# Varying a nanobody against transcription factor MBF1

The target was transcription factor MBF1 from Pleistophoridae, possibly a single domain of it: MSDQDTKPLIIKKYVKKSVKQEEEVSRLVKLDVKGTKIMVHARENMKMTQKDLAGKINKPVSVVRDIEKGEEVERSVVEMVEKTLGVKVLGGK

The starting nanobody, numbered sequentially along its chain, was: QVQLVESGGGLVQVGGSLRLSCVVSGSVRNFNQVGWYRQAPGKRREMVADIDIIGDTDYAGSVKGRFTISRDNAKKTSYLQMNNVKPEDTGVYYCRLGYPDAYWGQGTQVTVSS

Computed backbone of the complex, before any changes:
């Protein structure tokens, strides 16, 4: 079994752990219940179907559907949704 | 194009009330997140109140309990009810639409006099 320690792997001992303190700018995120409600209401207020929104952000419709179900998605995709809909959906209060 | 027009500003006595309106017009398809900001002389523009599409509000601490933001989605209008106004509420009030980039109105002056 080879080791791959230089890779930011889960850290058996030579974990300079430096890794996780690092920022993963494209880390996966999830919308909470409020965020999904905001996304759906904003999209519907703009008279857009999930397919319409998917087209605007150049992604398959399944991506929009999954975000609205609260599934994990890349942060950059959520940012495209936020820009398209003009709302903040991450980091509710 | 999108246009935001504030109205309702003016002179109001300390302890009094004033209601501001912001009408959004033009090709508006994203009347989703709306807020009010203000700028006093010599200060930076600061958030006063915000309301999202599902009706949740947020307020600056200095206005909580005195100001109320509301919205009428059919009229694409946001309101800021200012009660029990204080001298420090004096400034130009701006309507903001959108996130992260925003449209702004021209502003309406509110002057609180004693």

All structures and changes in binding described here were predicted by computer, not measured.

## The CDRs against the target's helices

The first variant carried Pro100Gly in CDR3, where the proline had rested against the target's Lys83. Predicted binding was weaker. Glycine made no lasting contact and probably loosened the loop, so the change was dropped.

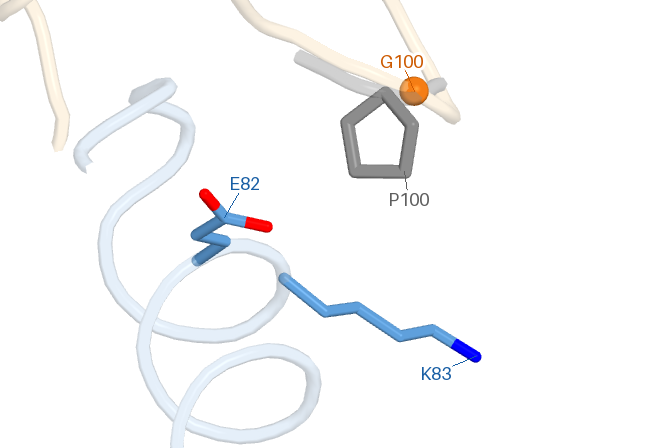
Pro100Gly beside target Glu82 and Lys83, with the old side chain gray, the new one orange and target residues blue. The close-ups each come from a single predicted structure, whose polar contacts are dashed; the discussion ignores those that don't recur across predictions.

In CDR1, Asn30Val replaced a residue touching the target's Met46. This was expected to reduce affinity, and the nanobody could not be placed reliably. Valine's branching next to the backbone may have suited the loop poorly.

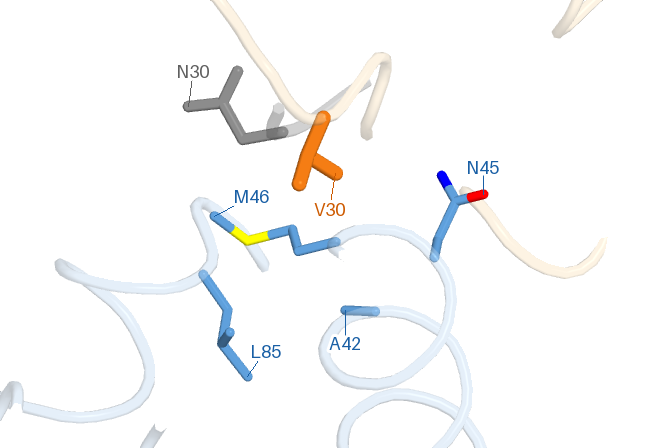
Asn30Val near target Asn45, Met46 and Leu85.

Ile54Tyr altered a CDR2 residue lying against target Lys34, Lys37, Ile38 and His41. It was predicted to destabilize the complex greatly and left the binding position uncertain. A flat ring probably fitted this helix surface less well than isoleucine's compact hydrocarbon.

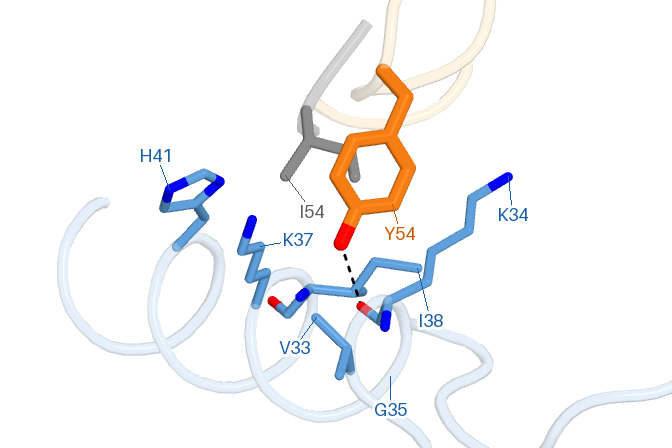
Ile54Tyr with target Lys34, Lys37, Ile38 and His41.

Ile54Trp put a larger ring in place of the same isoleucine. Predicted binding was weaker, again without a dependable structure. The loss was smaller than with tyrosine, so bulk alone seemed an incomplete explanation.

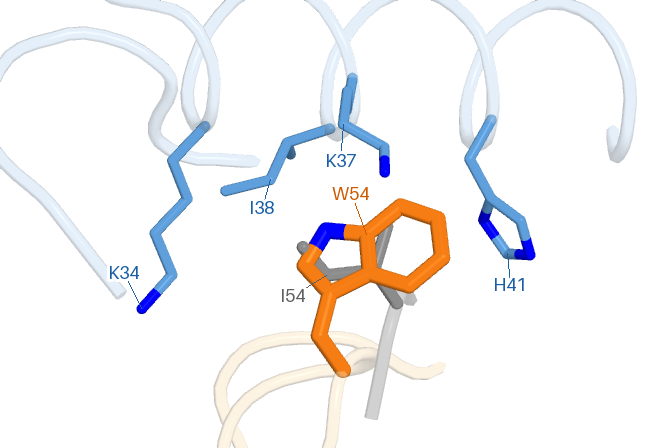
Ile54Trp with target Lys34, Lys37, Ile38 and His41.

## The edge of CDR2 and the CDR3 loop

Asp58Asn neutralized a CDR2 residue that only grazed the target's Lys93. The change was expected to reduce affinity. Asparagine kept no regular contact, and a loose attraction to the lysine may have been lost.

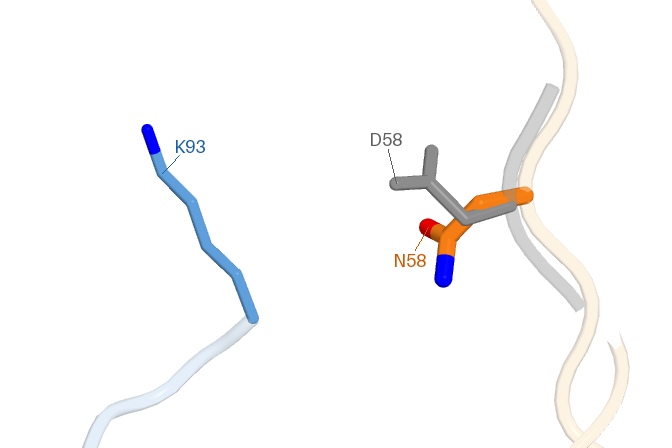
Asp58Asn near target Lys93.

Tyr99Arg replaced a CDR3 ring that lay on target Glu82, Val87 and Lys88, while its backbone hydrogen-bonded to that of Gly86. Predicted binding was weaker, and no trustworthy arrangement emerged. Arginine probably covered this partly nonpolar patch less well.

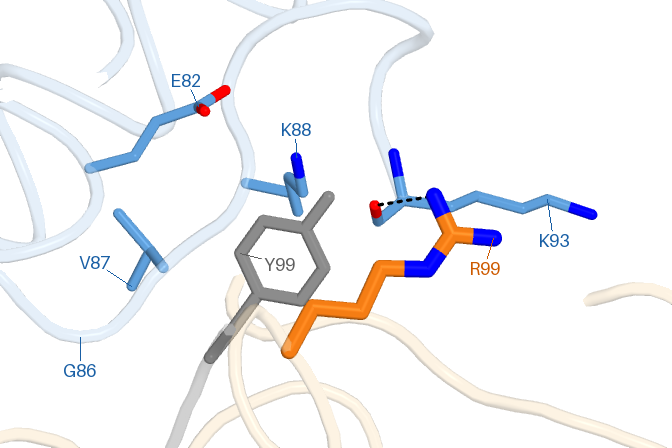
Tyr99Arg with target Glu82, Gly86, Val87 and Lys88.

Next came Pro100Arg, at the proline touching target Lys83. It was predicted to stabilize the complex and became the best design so far. Arginine still touched Lys83 but also formed salt bridges with the target's Glu79 and Glu82, the likely source of the gain. Elsewhere, the binder's Asp101 settled against Lys83, while its Asp52 lost a salt bridge to target Lys34 and its Ile54 left target Lys37.

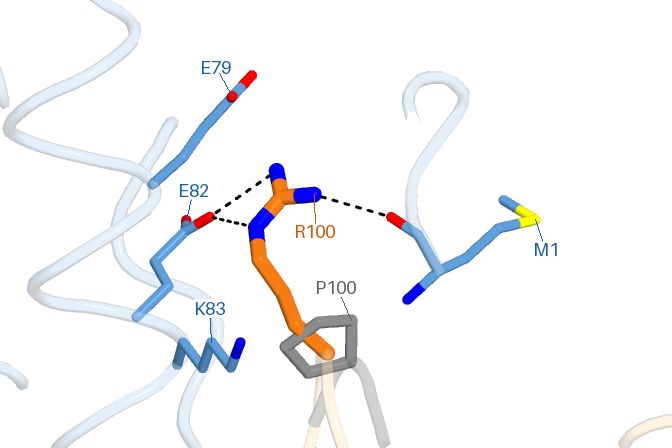
Pro100Arg with target Glu79, Glu82 and Lys83.

## The helix around Asn45

On this new background, Asn30Ser shortened the CDR1 residue touching target Met46. Predicted binding was essentially unchanged, and the change was not adopted. Serine kept the contact, suggesting that the amide was dispensable.

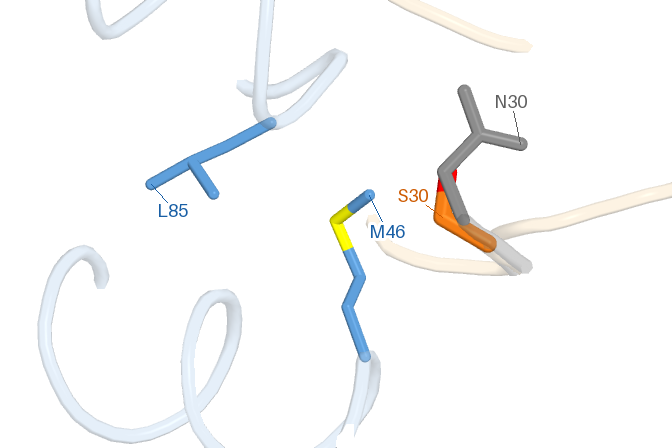
Asn30Ser near target Met46 and Leu85.

Ile53Val trimmed a CDR2 side chain nestled against target Ile38, His41, Ala42 and Asn45. Expected affinity stayed about level, so isoleucine remained. Valine reached the same residues, and the missing carbon apparently mattered little.

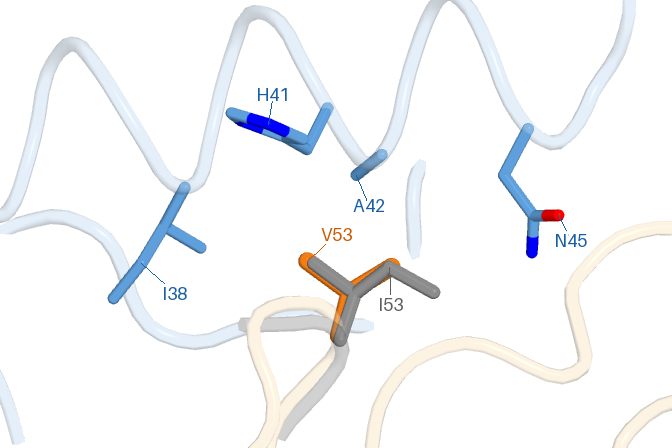
Ile53Val with target Ile38, His41, Ala42 and Asn45.

Asn32His changed a CDR1 residue that touched target Ala42 and Val87 and hydrogen-bonded to Asn45 and the backbones of Ala42 and Leu85. Predicted binding was much weaker. Histidine kept only the Val87 contact. Although the binder's Asp52 regained its salt bridge, its Phe31 lost a backbone hydrogen bond to target Asn45, and its Gln33 let go of target Val87 and Lys88. The ring probably could not reproduce the small amide's bonding geometry and displaced its neighbors.

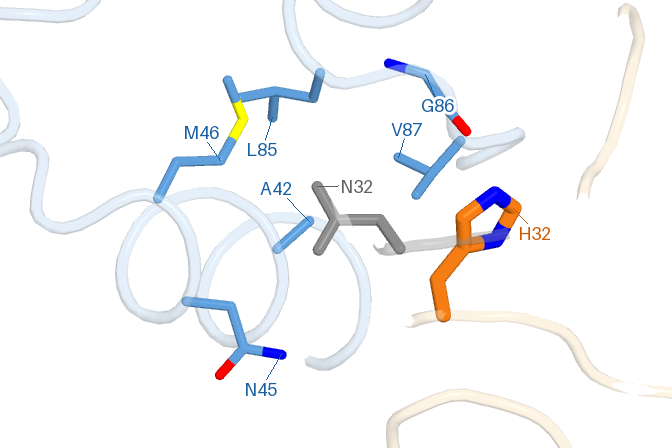
Asn32His with target Ala42, Asn45, Leu85 and Val87.

Asn30Ala returned to the asparagine beside target Met46. It had no clear effect on predicted stability and was set aside. Alanine made no persistent contact, so touching Met46 seemed optional, and valine's earlier penalty more likely reflected its shape.

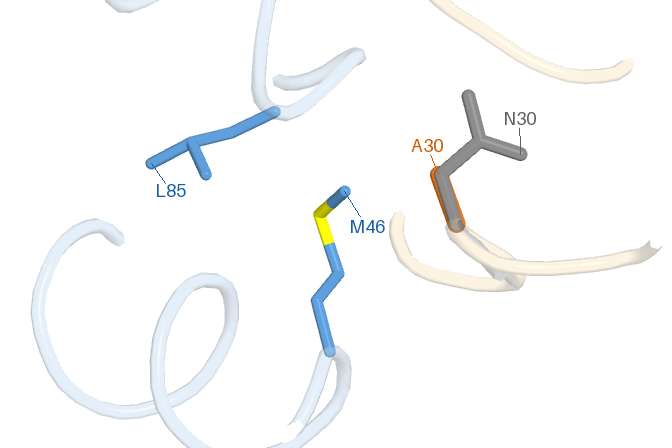
Asn30Ala near target Met46 and Leu85.

## Val87 and the neighboring helices

Tyr99Glu put an acid in place of the ring lying on target Glu82, Gly86, Val87 and Lys88. This was expected to reduce affinity sharply, and the modelled placement was unreliable. Glutamate probably gave up the ring's packing while bringing a like charge toward Glu82.

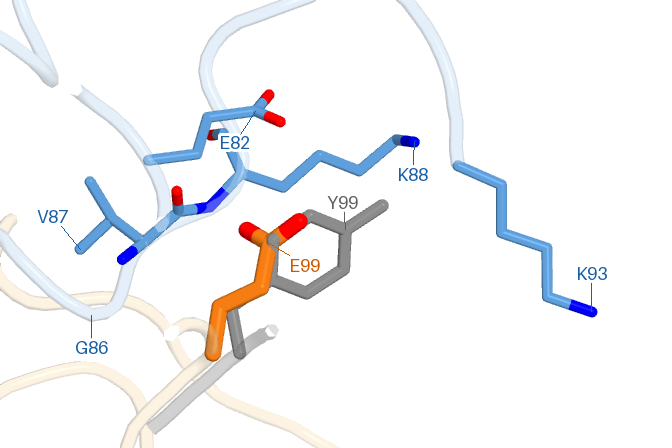
Tyr99Glu, laid onto the earlier design's pose, with target Glu82, Gly86, Val87 and Lys88.

Asp52Asn removed the charge from a CDR2 residue that now rested against target Ile38. Predicted binding was much stronger, making this the best design so far. Asparagine only brushed target Ile38 and Val87, and the binder's Ile54 regained target Lys37. These contacts hardly explained so large a gain. Having lost its salt bridge, the aspartate may have been an unpaired charge beside nonpolar surface, where a neutral amide costs less to shield from water.

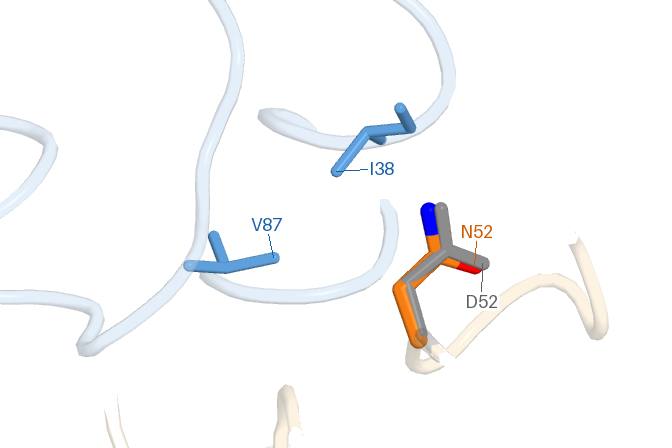
Asp52Asn near target Ile38 and Val87.

With Asn52 and Arg100 in place, Ile53Val was tried again, the isoleucine now touching target His41, Ala42 and Asn45. Predicted binding held about steady, and the change was not kept. Valine preserved those contacts, so either side chain seemed adequate.

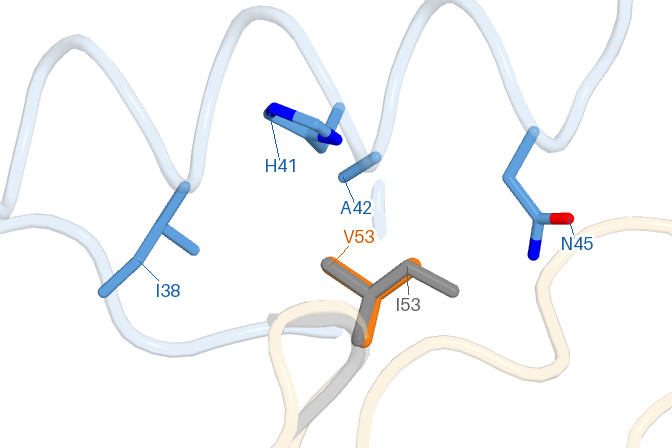
Ile53Val with target Ile38, His41, Ala42 and Asn45.

Tyr99Arg was also repeated, replacing the ring on target Glu82, Val87 and Lys88. It was predicted to destabilize the complex severely. Arginine touched Gly86 and Val87 but formed no salt bridge with Glu82. The binder's Gln33 lost its hold on Val87 and Lys88, and its Arg100 no longer packed against target Glu79. With both charges faring poorly at position 99, the ring appeared to support the surrounding contacts.

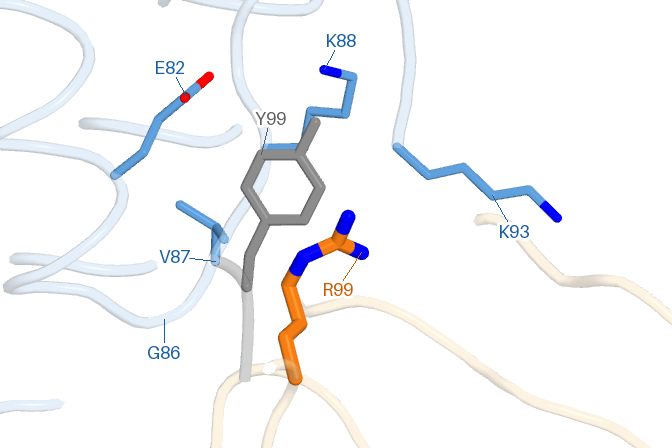
Tyr99Arg with target Glu82, Gly86, Val87 and Lys88.

Gln33Pro altered the CDR1 residue that touched target Val87 and hydrogen-bonded to the backbone of Lys88. A large drop in affinity was expected, with no convincing structure for the complex. Proline cannot donate a hydrogen bond and may also have distorted the backbone beside the binder's Asn32.

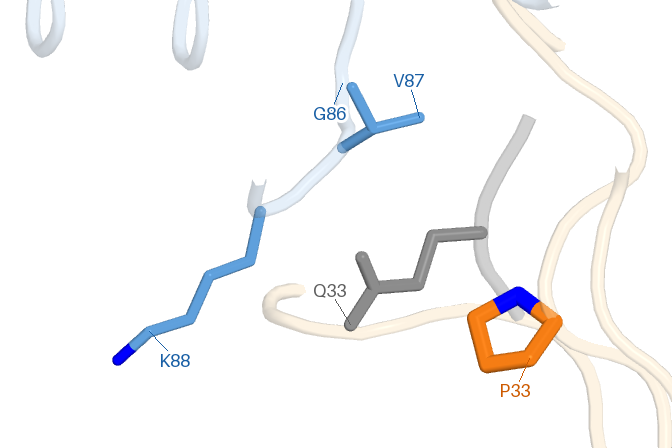
Gln33Pro with target Gly86, Val87 and Lys88.

## The helices facing CDR2 and CDR3

Ile54Lys introduced a charge where isoleucine met target Lys37, Ile38 and His41. Predicted binding was far weaker, and the nanobody's position was doubtful. Like the aromatic rings, lysine probably packed less well, and it may also have been repelled by the target's lysines.

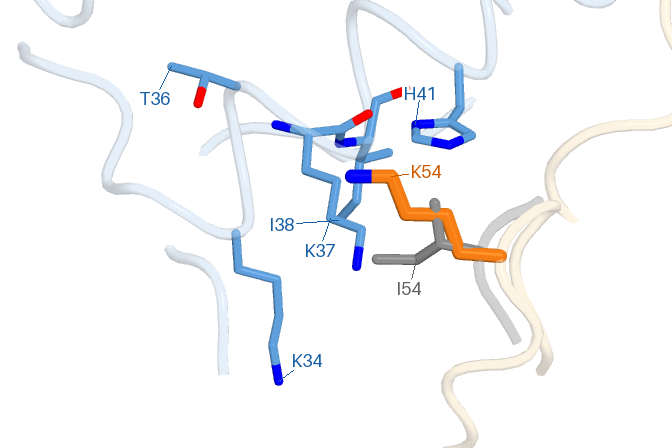
Ile54Lys, laid onto the earlier design's pose, with target Lys34, Lys37, Ile38 and His41.

Arg100Tyr replaced the arginine that touched target Lys83 and paired with Glu79 and Glu82. This was expected to reduce affinity substantially. Tyrosine touched Glu82 and Lys83 and hydrogen-bonded to Glu82, but the salt bridges were gone. The binder's Gln33 also lost its contacts with target Val87 and Lys88. A neutral hydrogen bond was apparently a poor substitute for charge pairing.

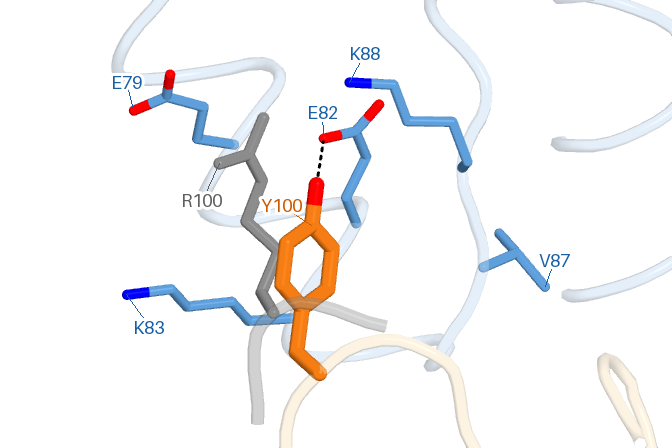
Arg100Tyr with target Glu79, Glu82 and Lys83.

One variant combined Asn30Ser, Ile53Val and Gly55Asp. Asn30 had touched target Met46, Ile53 had met His41, Ala42 and Asn45, and Gly55 in CDR2 had no regular partner. Together the changes were predicted to stabilize the complex, and all were kept. Serine and valine preserved the old contacts, Asp55 made no lasting one, and the binder's framework residue Asn73 gained a hydrogen bond to target Asn45. The serine and valine changes had each made little difference earlier, but Gly55Asp was never tried alone, so no single change could be credited.

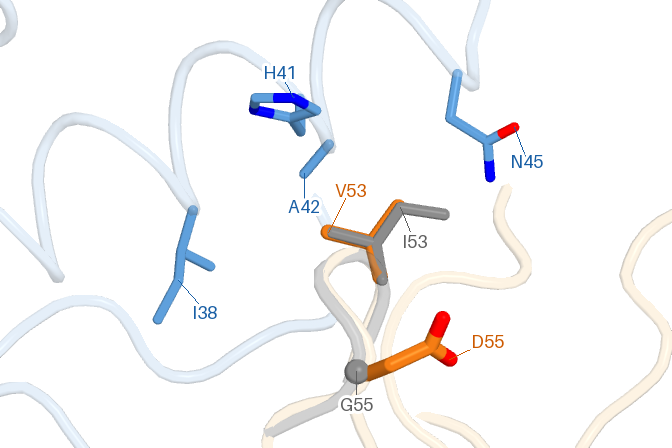
Ile53Val and Gly55Asp with target Ile38, His41, Ala42 and Asn45.

## What the target wants from a binder

That last variant was the best overall, carrying Asn30Ser, Asp52Asn, Ile53Val, Gly55Asp and Pro100Arg. Its interface was modelled with confidence, and its predicted binding was much stronger than at the start.

Its sequence was: QVQLVESGGGLVQVGGSLRLSCVVSGSVRSFNQVGWYRQAPGKRREMVADINVIDDTDYAGSVKGRFTISRDNAKKTSYLQMNNVKPEDTGVYYCRLGYRDAYWGQGTQVTVSS

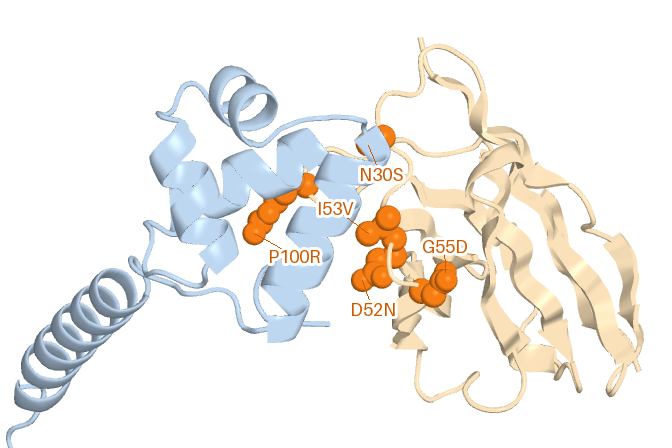
The whole final complex, with the target pale blue, the binder pale orange and side chains that differ from the start as orange spheres.

In CDR3, the predictions favored arginine at binder position 100, paired with target Glu79 and Glu82, and tyrosine at 99, covering target Val87 and its neighbors. In CDR1, they favored keeping Asn32 and Gln33, whose hydrogen bonds reached target Asn45 and the backbone at Ala42, Leu85 and Lys88. Position 30 tolerated asparagine, serine or alanine.

In CDR2, the predictions favored branched hydrocarbon side chains against the target helix bearing Ile38 and His41: isoleucine at 54, and isoleucine or valine at 53. Once Arg100 was present, they preferred neutral asparagine at 52. Charge suited other sites, with the binder's Asp56 pairing with target Lys34 and aspartate preferred over asparagine at 58.

The predictions argued against rings or lysine at 54, either charge at 99, glycine or tyrosine at 100, valine at 30, histidine at 32 and proline at 33.